The target is a bacterial TfoX C-terminal domain-containing protein: MKISDMRGLGPKSSERLSAVGIDTAEKLEEIGAVAAYRLLSDAFPDWVSPNALWGMQAALMEIDWRQLPRELKDQLLDELES

The starting binder is an antibody Fv: VH: QVQLQQSGPRLVRPSQTLSLTCAISGDSVSNDEYAWNWIRQSPSRGLEWLGYTFLFNGWINDYAVSVKSRITVNPDTSRNQFTLQLNSVTPEDTALYYCARDTEDGALGYWGQGTLVTVSS VL: QSALTQPASVSGSPGQSITISCTGTSSDIGRHNEVSWYQQHPDKAPKVLLYYVNYRASGVSSRFSGSKSGNTASLTISGLQAEDQADYHCSSPAFNEWMVFGGGTKLTVL

This is the structural model for those sequences.
């Protein structure tokens, strides 16, 4: 399944994820949103905002990023900092 | 270039329904990347977010607690617009009303020109 | 009433730095990092300056910066210019509200 077919991820997300070796939904699911965000932040430091993390996590959960629980966002940020 | 053009009456009597329309050019109301918002502004309360609609397996709405019992935000895909309906208005609903689309970053990046609505007998 | 407290007005001279505060509670500013700042010139719609506390929107000068500590977010404008004279609004999610705003701050450049 292509990244651009995932809900909430568009052409920009697909291009950037592909550039870091994540070109399928299955690969994104295996690596997880936090690890993918680290790869994107390393490759595109001026373009990646915290909303990219929310977008990838929500896509994996098949919800809109606006529906992410606050507690989950806190857990993801804690994971990102460890 | 995304542009939001508002229309609707500027005077509404108490107890009636306030209805406003926001026509979209340069994007589609069905673009599932973005939410379509209504905000109002008054001297006493400043900016107030009222609600939004967005497409995710059907249309999803969320509304501010203060107006939740009286508000409806609806897309109109055939006319590429979205509307605000606010029922049972009182003079406290007098305000400058804005429509807005969010951005990829979750902020309100594109705003209509504003419509001053007065609720008065 | 606005959910977030901002000073009603601040002033500064060209070239100076000023800071505008936005104070909420542990259920909004204290809990959320999705703090945004909007600039509004007279008779115009607001324009987003900052999101997620300190990320600048496209085309916004680096003279605008943001920070957050506890229940207070701050907007700092360095190198104040006449064009900066406007109203400034902060916003944040709250516990059961998608978005709440501050009461706004009128910045005067003298």
């Amino acid at each position: 399944m292509k990244i651009s077919d995932m809900r909430g991820l568009g052409p920009k997300s697909s291009e950037r994820l592909s550039a870091v070796g994540i070109d399928t939904a299955e690969k994104l699911e295996e690596i997880g949103a936090v690890a993918a965000y680290r790869l994107l932040s390393d490759a595109f430091p001026d373009w990646v905002s915290p909303n990219a993390l929310w977008g990838m996590q929500a896509a994996l959960m098949e919800i809109d990023w606006r529906q992410l629980p606050r507690e989950l966002k806190d857990q993801l940020l804690d994971e990102l900092e460890s | 270039q995304v542009q939001l053009q508002q229309s609707g009456p500027r005077l509404v009597r108490p107890s009636q329904t306030l209805s406003l329309t926001c026509a979209i050019s340069g994007d589609s109301v069905s673009n599932d990347e973005y939410a379509w918002n209504w905000i109002r502004q008054s001297p006493s309360r400043g900016l107030e977010w009222l609600g939004y609609t967005f497409l995710f397996n059907g249309w999803i709405n969320d509304y501010a607690v203060s107006v939740k019992s009286r508000i409806t935000v609806n897309p109109d895909t055939s006319r590429n617009q979205f509307t605000l309906q606010l029922n049972s208005v009182t003079p406290e609903d007098t305000a400058l009303y804005y429509c807005a689309r969010d951005t990829e970053d979750g902020a309100l990046g594109y705003w209509g020109q504003g419509t001053l609505v007065t609720v008065s007998s | 009433q606005s959910a977030l407290t901002q000073p009603a007005s601040v002033s500064g001279s060209p070239g100076q730095s000023i800071t505008i505060s936005c104070t909420g509670t542990s259920s909004d500013i204290g809990r959320h990092n999705e703090v945004s700042w909007y600039q509004q010139h007279p008779d115009k719609a607001p324009k987003v300056l900052l999101y997620y506390v300190n990320y600048r929107a496209s085309g916004v000068s680096s003279r605008f910066s943001g920070s957050k500590s506890g229940n207070t977010a701050s907007l700092t404008i360095s190198g104040l210019q006449a064009e900066d004279q406007a109203d400034y609004h902060c916003s944040s999610p709250a516990f059961n509200e998608w978005m709440v705003f501050g009461g706004g701050t009128k910045l005067t450049v003298l």

Binder residues carry H: or L: for the heavy or light chain, and target residues have no prefix. Numbering runs sequentially along each chain. All structures and outcomes here come from computation, and none from experiment.

The site spans helices and loops. At the start, Arg66 forms a salt bridge with H:Asp102 amid several aromatic side chains. H:Phe56 lies against Arg7 and the Glu62 to Asp64 loop, while the light chain meets Ser49, Pro50, Arg70 and Lys73.

## Candidate 1

What do L:p.Arg31Trp and L:p.Trp98Ile do together? They are expected to hurt and are dropped. L:Arg31 has no consistent partner, whereas L:Trp98 rests against Trp65 and Arg66. The variant cannot be placed reliably, so losing that broad ring is only a plausible cause.

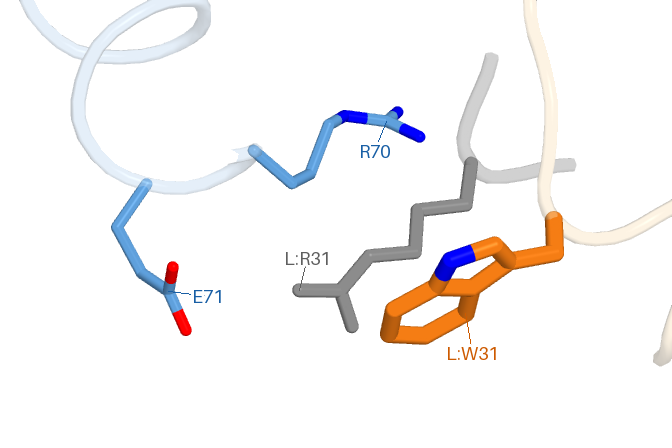
L:p.Arg31Trp is shown near Arg70 and Glu71, with the old side chain gray, the new one orange and target residues blue. Throughout, dashed lines are the polar contacts of just the one model drawn; some don't hold up in repeat predictions, and the text doesn't count them.

## Candidate 2

How does L:p.Asn33Tyr fare with L:p.Tyr55Asn? The pair ranks about level and is not kept. L:Asn33 only grazes Leu77, while tyrosine packs against it and Pro50. Meanwhile, L:Asn55 gives up the old ring's packing on Ser49 and Pro50, so gain and loss may cancel.

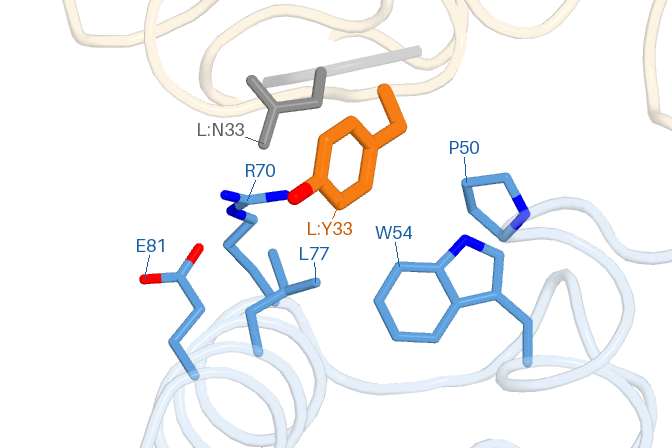
L:p.Asn33Tyr is shown with Pro50, Trp54 and Leu77.

## Candidate 3

Does L:p.Arg31Lys make a difference? It is predicted to be tolerated, ranking about the same, and arginine stays. Lysine finds contacts that arginine lacks here, lying against Arg70 and forming a salt bridge with Asp74. Why these bring no gain is unclear.

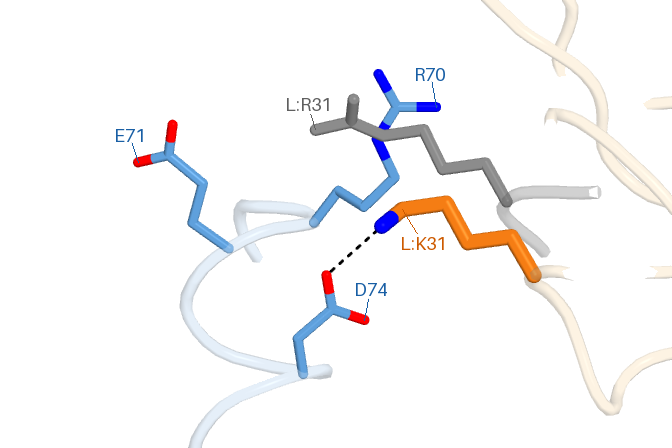
L:p.Arg31Lys is shown with Arg70, Glu71 and Asp74.

## Candidate 4

What follows from H:p.Asn57Gln, H:p.Asp102Trp and L:p.Arg31Met? The set is predicted to be very damaging and is discarded. Of the replaced residues, only H:Asp102 has a steady partner, Arg66. Losing that salt bridge is the likely cause, though no dependable pose emerges to confirm it.

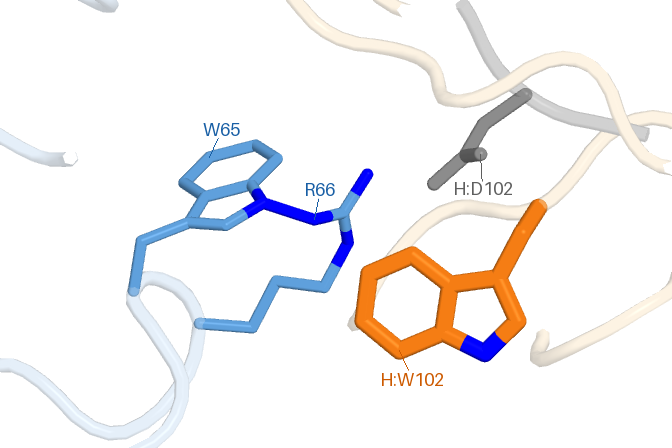
H:p.Asp102Trp is shown with Trp65 and Arg66.

## Candidate 5

Where do H:p.Ala35Tyr, H:p.Asp102Gln and L:p.Tyr55Glu leave the design? It ranks far lower, and none is kept. The binding geometry becomes uncertain. Glutamine removes the charge facing Arg66, tyrosine may crowd the spot where alanine meets that arginine, and glutamate replaces a ring covering Ser49 and Pro50. Any of these could contribute.

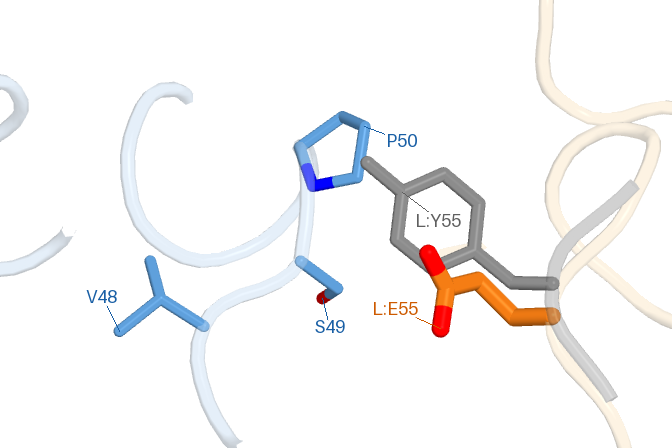
L:p.Tyr55Glu is laid onto the earlier design's pose beside Val48, Ser49 and Pro50.

## Candidate 6

What about H:p.Asp32Glu, L:p.Phe95Asp and L:p.Trp98Tyr? Together they are expected to help, giving the best design so far. H:Asp32 merely brushes Asp64, but the longer glutamate forms a salt bridge with Arg7. L:Asp95 pairs with Arg70, where phenylalanine has no steady contact. L:Tyr98 keeps Arg66 but loses Trp65. The new charge pairs probably drive the gain, though neither is tested alone.

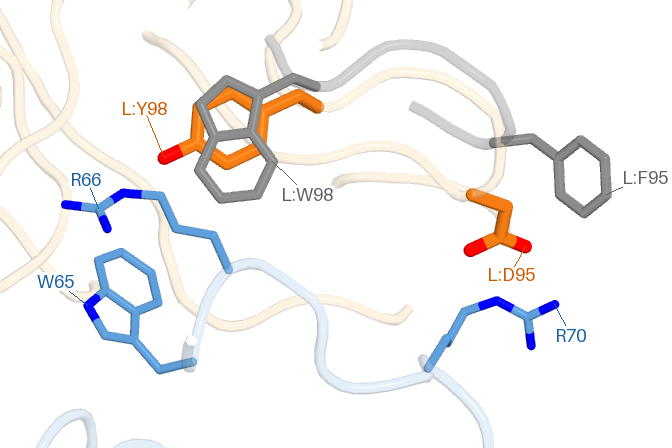
L:p.Trp98Tyr and L:p.Phe95Asp are shown with Trp65, Arg66 and Arg70.

## Candidate 7

How do H:p.Phe54Asn and H:p.Asp105Thr compare with that design? The candidate ranks higher, and both changes carry forward. H:Asn54 trades packing against Asp64 and Arg66 for a hydrogen bond to Asp64. H:Thr105 exchanges a hydrogen bond to Ser49 for a backbone one with Asn51. Elsewhere, H:Tyr52 gains a hydrogen bond to Gln67.

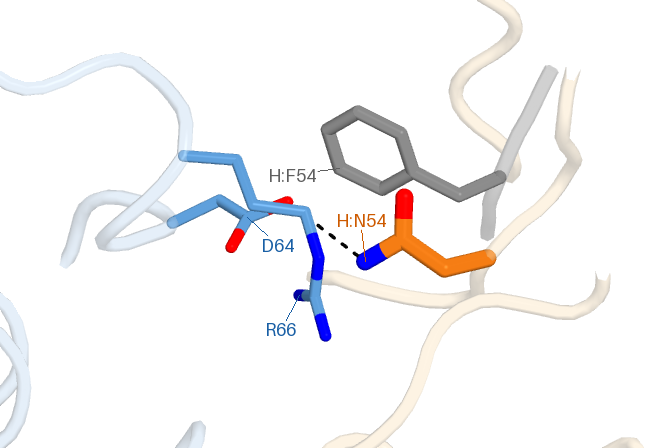
H:p.Phe54Asn is shown with Asp64 and Arg66.

## Candidate 8

What happens on reverting one position with H:p.Asn54Phe? This is expected to hurt, so asparagine stays. The ring regains its packing, but the hydrogen bond to Asp64 disappears, as does that between H:Tyr52 and Gln67. This isolates the position and suggests that the carboxylate of Asp64 prefers a hydrogen bond donor to a nonpolar neighbour.

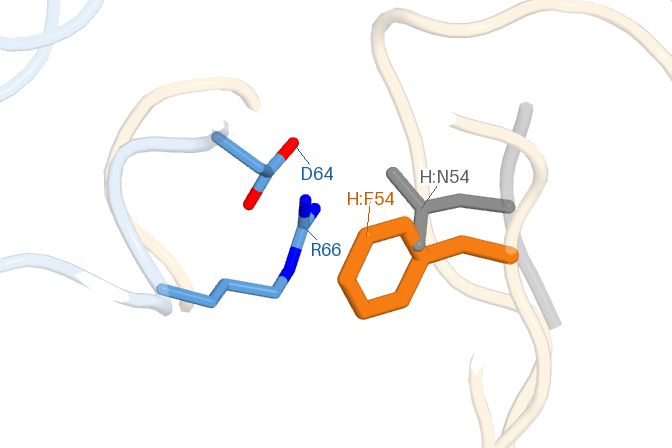
H:p.Asn54Phe is shown with Asp64 and Arg66.

## Candidate 9

What is the effect of H:p.Asn57Arg with L:p.Tyr55Leu? The pair is predicted to be strongly damaging and is rejected. H:Asn57 lies against Arg7, and arginine there bridges to Glu62 but puts a positive charge beside Arg7. Leucine loses nearly all of the tyrosine's contact with Val48, Ser49 and Pro50. Repulsion and lost packing may both matter.

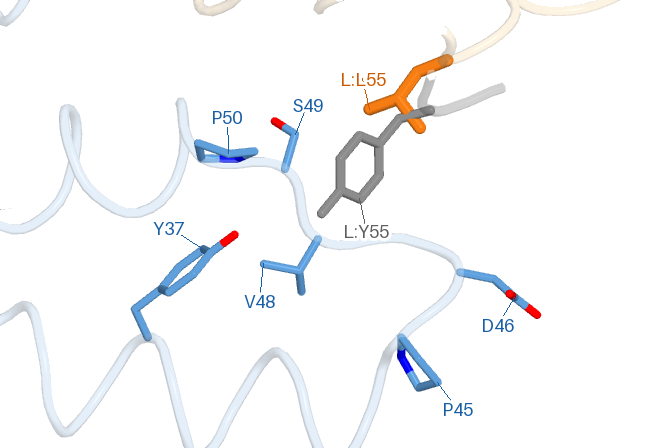
L:p.Tyr55Leu is shown with Val48, Ser49 and Pro50.

## Candidate 10

How does L:p.Asn33Ile fare alone? It is predicted to be advantageous and joins the best design so far. Where asparagine hardly reaches Leu77, isoleucine nestles against Pro50, Trp54 and Leu77. A branched hydrocarbon seems well suited to this nonpolar patch. Hydrogen bonds to Asn51 also appear elsewhere, although H:Glu33 loses contact with Leu9 and Gly10.

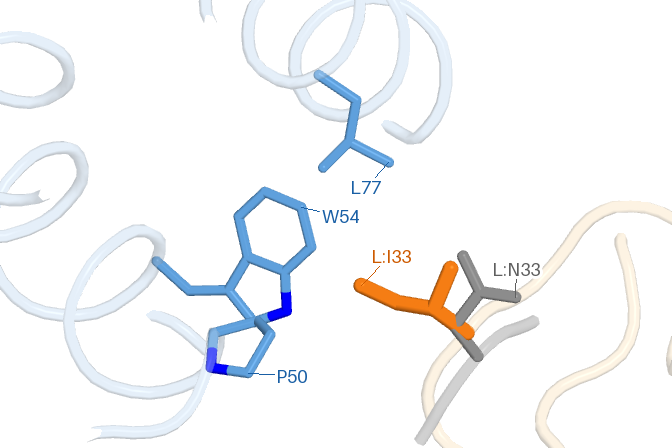
L:p.Asn33Ile is shown with Pro50, Trp54 and Leu77.

## Candidate 11

What does H:p.Asp102Trp do by itself? The design ranks far lower, and aspartate remains. Tryptophan leans on Trp65 but forfeits the salt bridge to Arg66. Added packing apparently cannot replace that charge pair, in keeping with candidates 4 and 5.

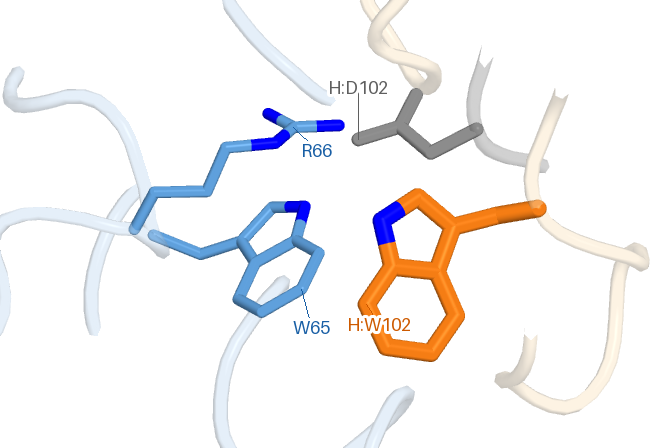
H:p.Asp102Trp is shown beside Trp65 and Arg66.

## Candidate 12

What if H:p.Thr105Asp and L:p.Tyr98Trp restore two starting residues? This is expected to help, and both are adopted. H:Thr105 by now only skims Asn51, whereas aspartate hydrogen bonds to Ser49. The larger ring of L:Trp98 spans Trp65 as well as Arg66. Their shares cannot be separated, but the result suggests that a favorable set can carry an unhelpful change along.

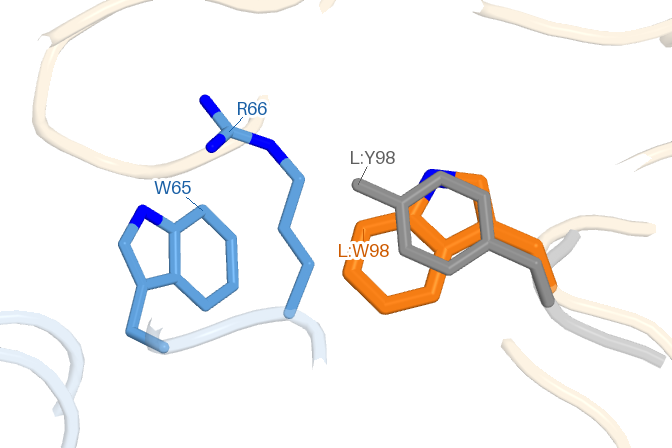
L:p.Tyr98Trp is shown with Trp65 and Arg66.

## Candidate 13

Do H:p.Tyr34Thr and L:p.Tyr51Phe alter the ranking? They are predicted to be tolerated, with no real shift, and are not retained. H:Thr34, like the tyrosine, only grazes Arg66. In the framework, L:Phe51 loosens the contact with Ser49. Both positions appear peripheral.

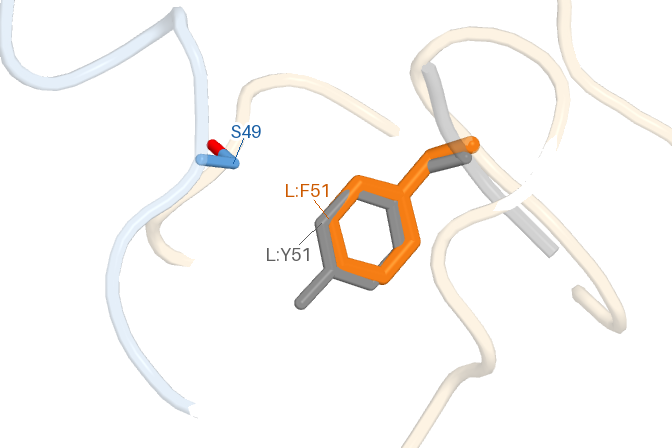
L:p.Tyr51Phe is shown with Ser49.

## Candidate 14

What comes of H:p.Phe56Val with L:p.Trp98Tyr? They are expected to hurt badly and are set aside. H:Phe56 covers Arg7, Glu62, Ile63 and Asp64, but valine reaches only Asp64. The binder adopts a different pose, with L:Tyr98 touching Trp65 and losing Arg66. Since earlier leading designs accommodate L:Tyr98, valine is the likelier cause.

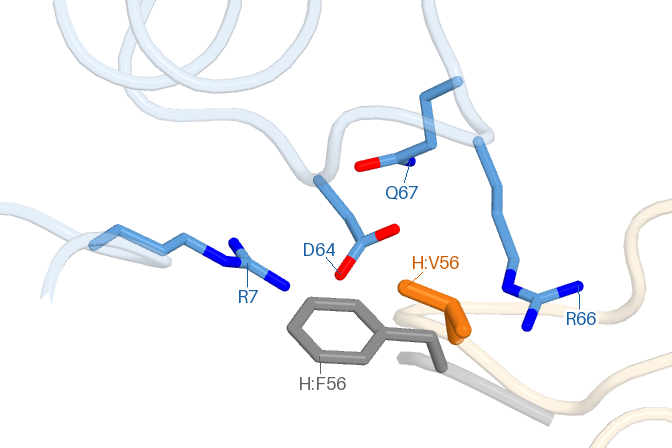
H:p.Phe56Val is shown near Arg7, Asp64, Arg66 and Gln67, with the old binder laid onto the new pose.

## Candidate 15

How do H:p.Phe56Met and H:p.Asn57Trp fare? This candidate ranks far lower and is dropped. A flexible chain replaces the ring on the Glu62 to Asp64 loop, and a bulky ring replaces the asparagine beside Arg7. Either might spoil the fit, but there is no trustworthy pose to inspect.

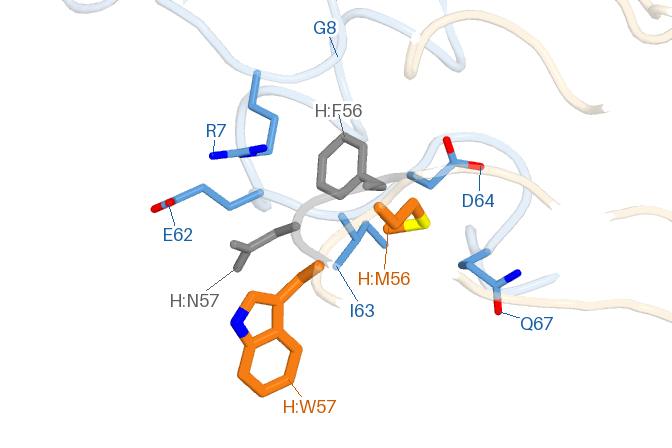
H:p.Asn57Trp and H:p.Phe56Met are laid onto the earlier design's pose near Arg7, Glu62, Ile63 and Asp64.

## Candidate 16

What results from H:p.Tyr52Leu and H:p.Gly106Glu? They are predicted to be highly damaging, and neither is kept. Leucine loses the tyrosine's packing against Arg66 and its hydrogen bond to Gln67. Glutamate reaches Trp54 and Trp65, where glycine only brushes Asn51 and Trp65. The binder shifts, perhaps to make room, and H:Glu104 loses its salt bridge to Arg16.

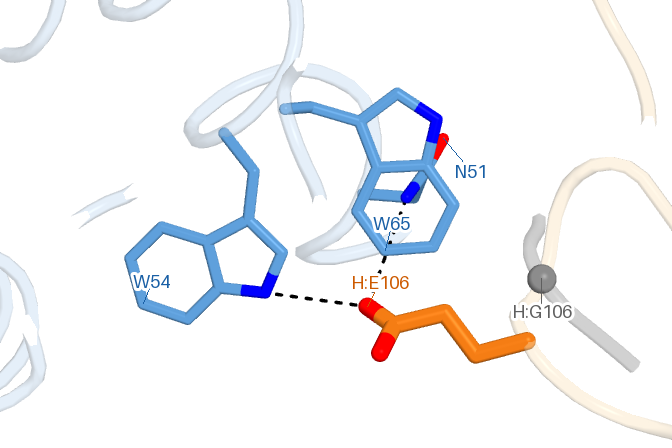
H:p.Gly106Glu is shown with Asn51, Trp54 and Trp65.

## Candidate 17

What do H:p.Asn57Arg, L:p.Ile33Gly and L:p.Tyr55Leu do together? They are expected to hurt and are not adopted. Arginine again pairs with Glu62 while sitting close to the like charge of Arg7. Glycine vacates the patch of Pro50, Trp54 and Leu77, and leucine keeps Ser49 but loses Pro50. Uncovering that nonpolar surface plausibly contributes.

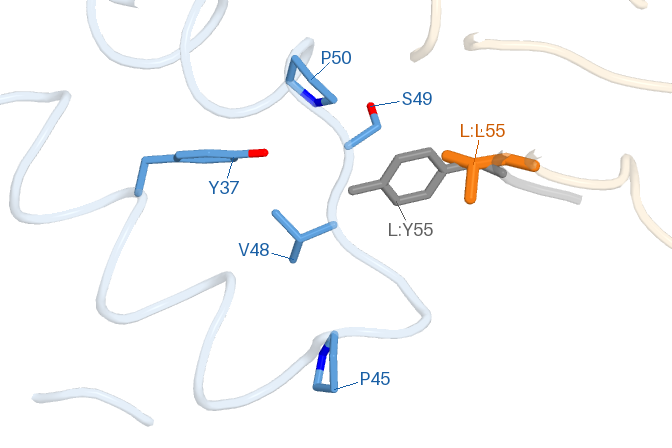
L:p.Tyr55Leu is shown beside Val48, Ser49 and Pro50.

## The resulting design

Candidate 12 is the best overall: VH: QVQLQQSGPRLVRPSQTLSLTCAISGDSVSNEEYAWNWIRQSPSRGLEWLGYTNLFNGWINDYAVSVKSRITVNPDTSRNQFTLQLNSVTPEDTALYYCARDTEDGALGYWGQGTLVTVSS VL: QSALTQPASVSGSPGQSITISCTGTSSDIGRHIEVSWYQQHPDKAPKVLLYYVNYRASGVSSRFSGSKSGNTASLTISGLQAEDQADYHCSSPADNEWMVFGGGTKLTVL

It ranks far higher than the start in the predictions, and differs from it by H:p.Asp32Glu, H:p.Phe54Asn, L:p.Asn33Ile and L:p.Phe95Asp.

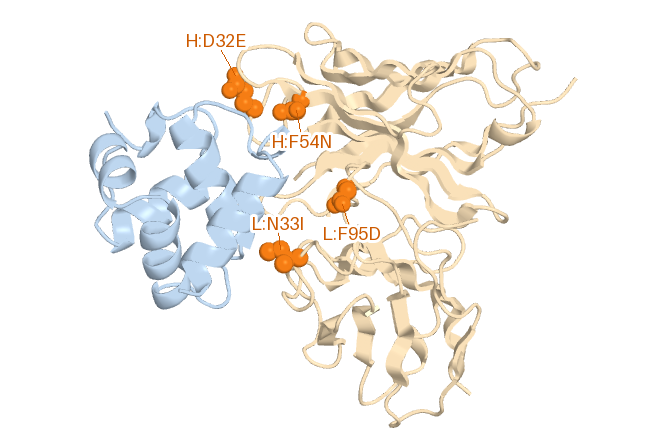
The whole final complex shows the target in pale blue, the binder in pale orange and side chains that differ from the start as orange spheres.

## What this target wants

The predictions favor acidic side chains facing the target's arginines. The clearest case is H:Asp102 with Arg66, while H:Glu32 with Arg7 and L:Asp95 with Arg70 have support only as part of a set. Single changes also favor a small hydrogen bond donor, H:Asn54, beside Asp64, and a branched nonpolar residue, L:Ile33, against Pro50, Trp54 and Leu77.

Combined changes point to keeping aromatic rings at H:Phe56 on the Glu62 to Asp64 loop, H:Tyr52 and L:Trp98 around Arg66, and L:Tyr55 over Ser49 and Pro50. Above all, the predictions disfavor replacing the acid at H:Asp102. With less certainty, they also argue against shrinking those rings, placing positive charge or bulk beside Arg7, and enlarging H:Ala35 or H:Gly106.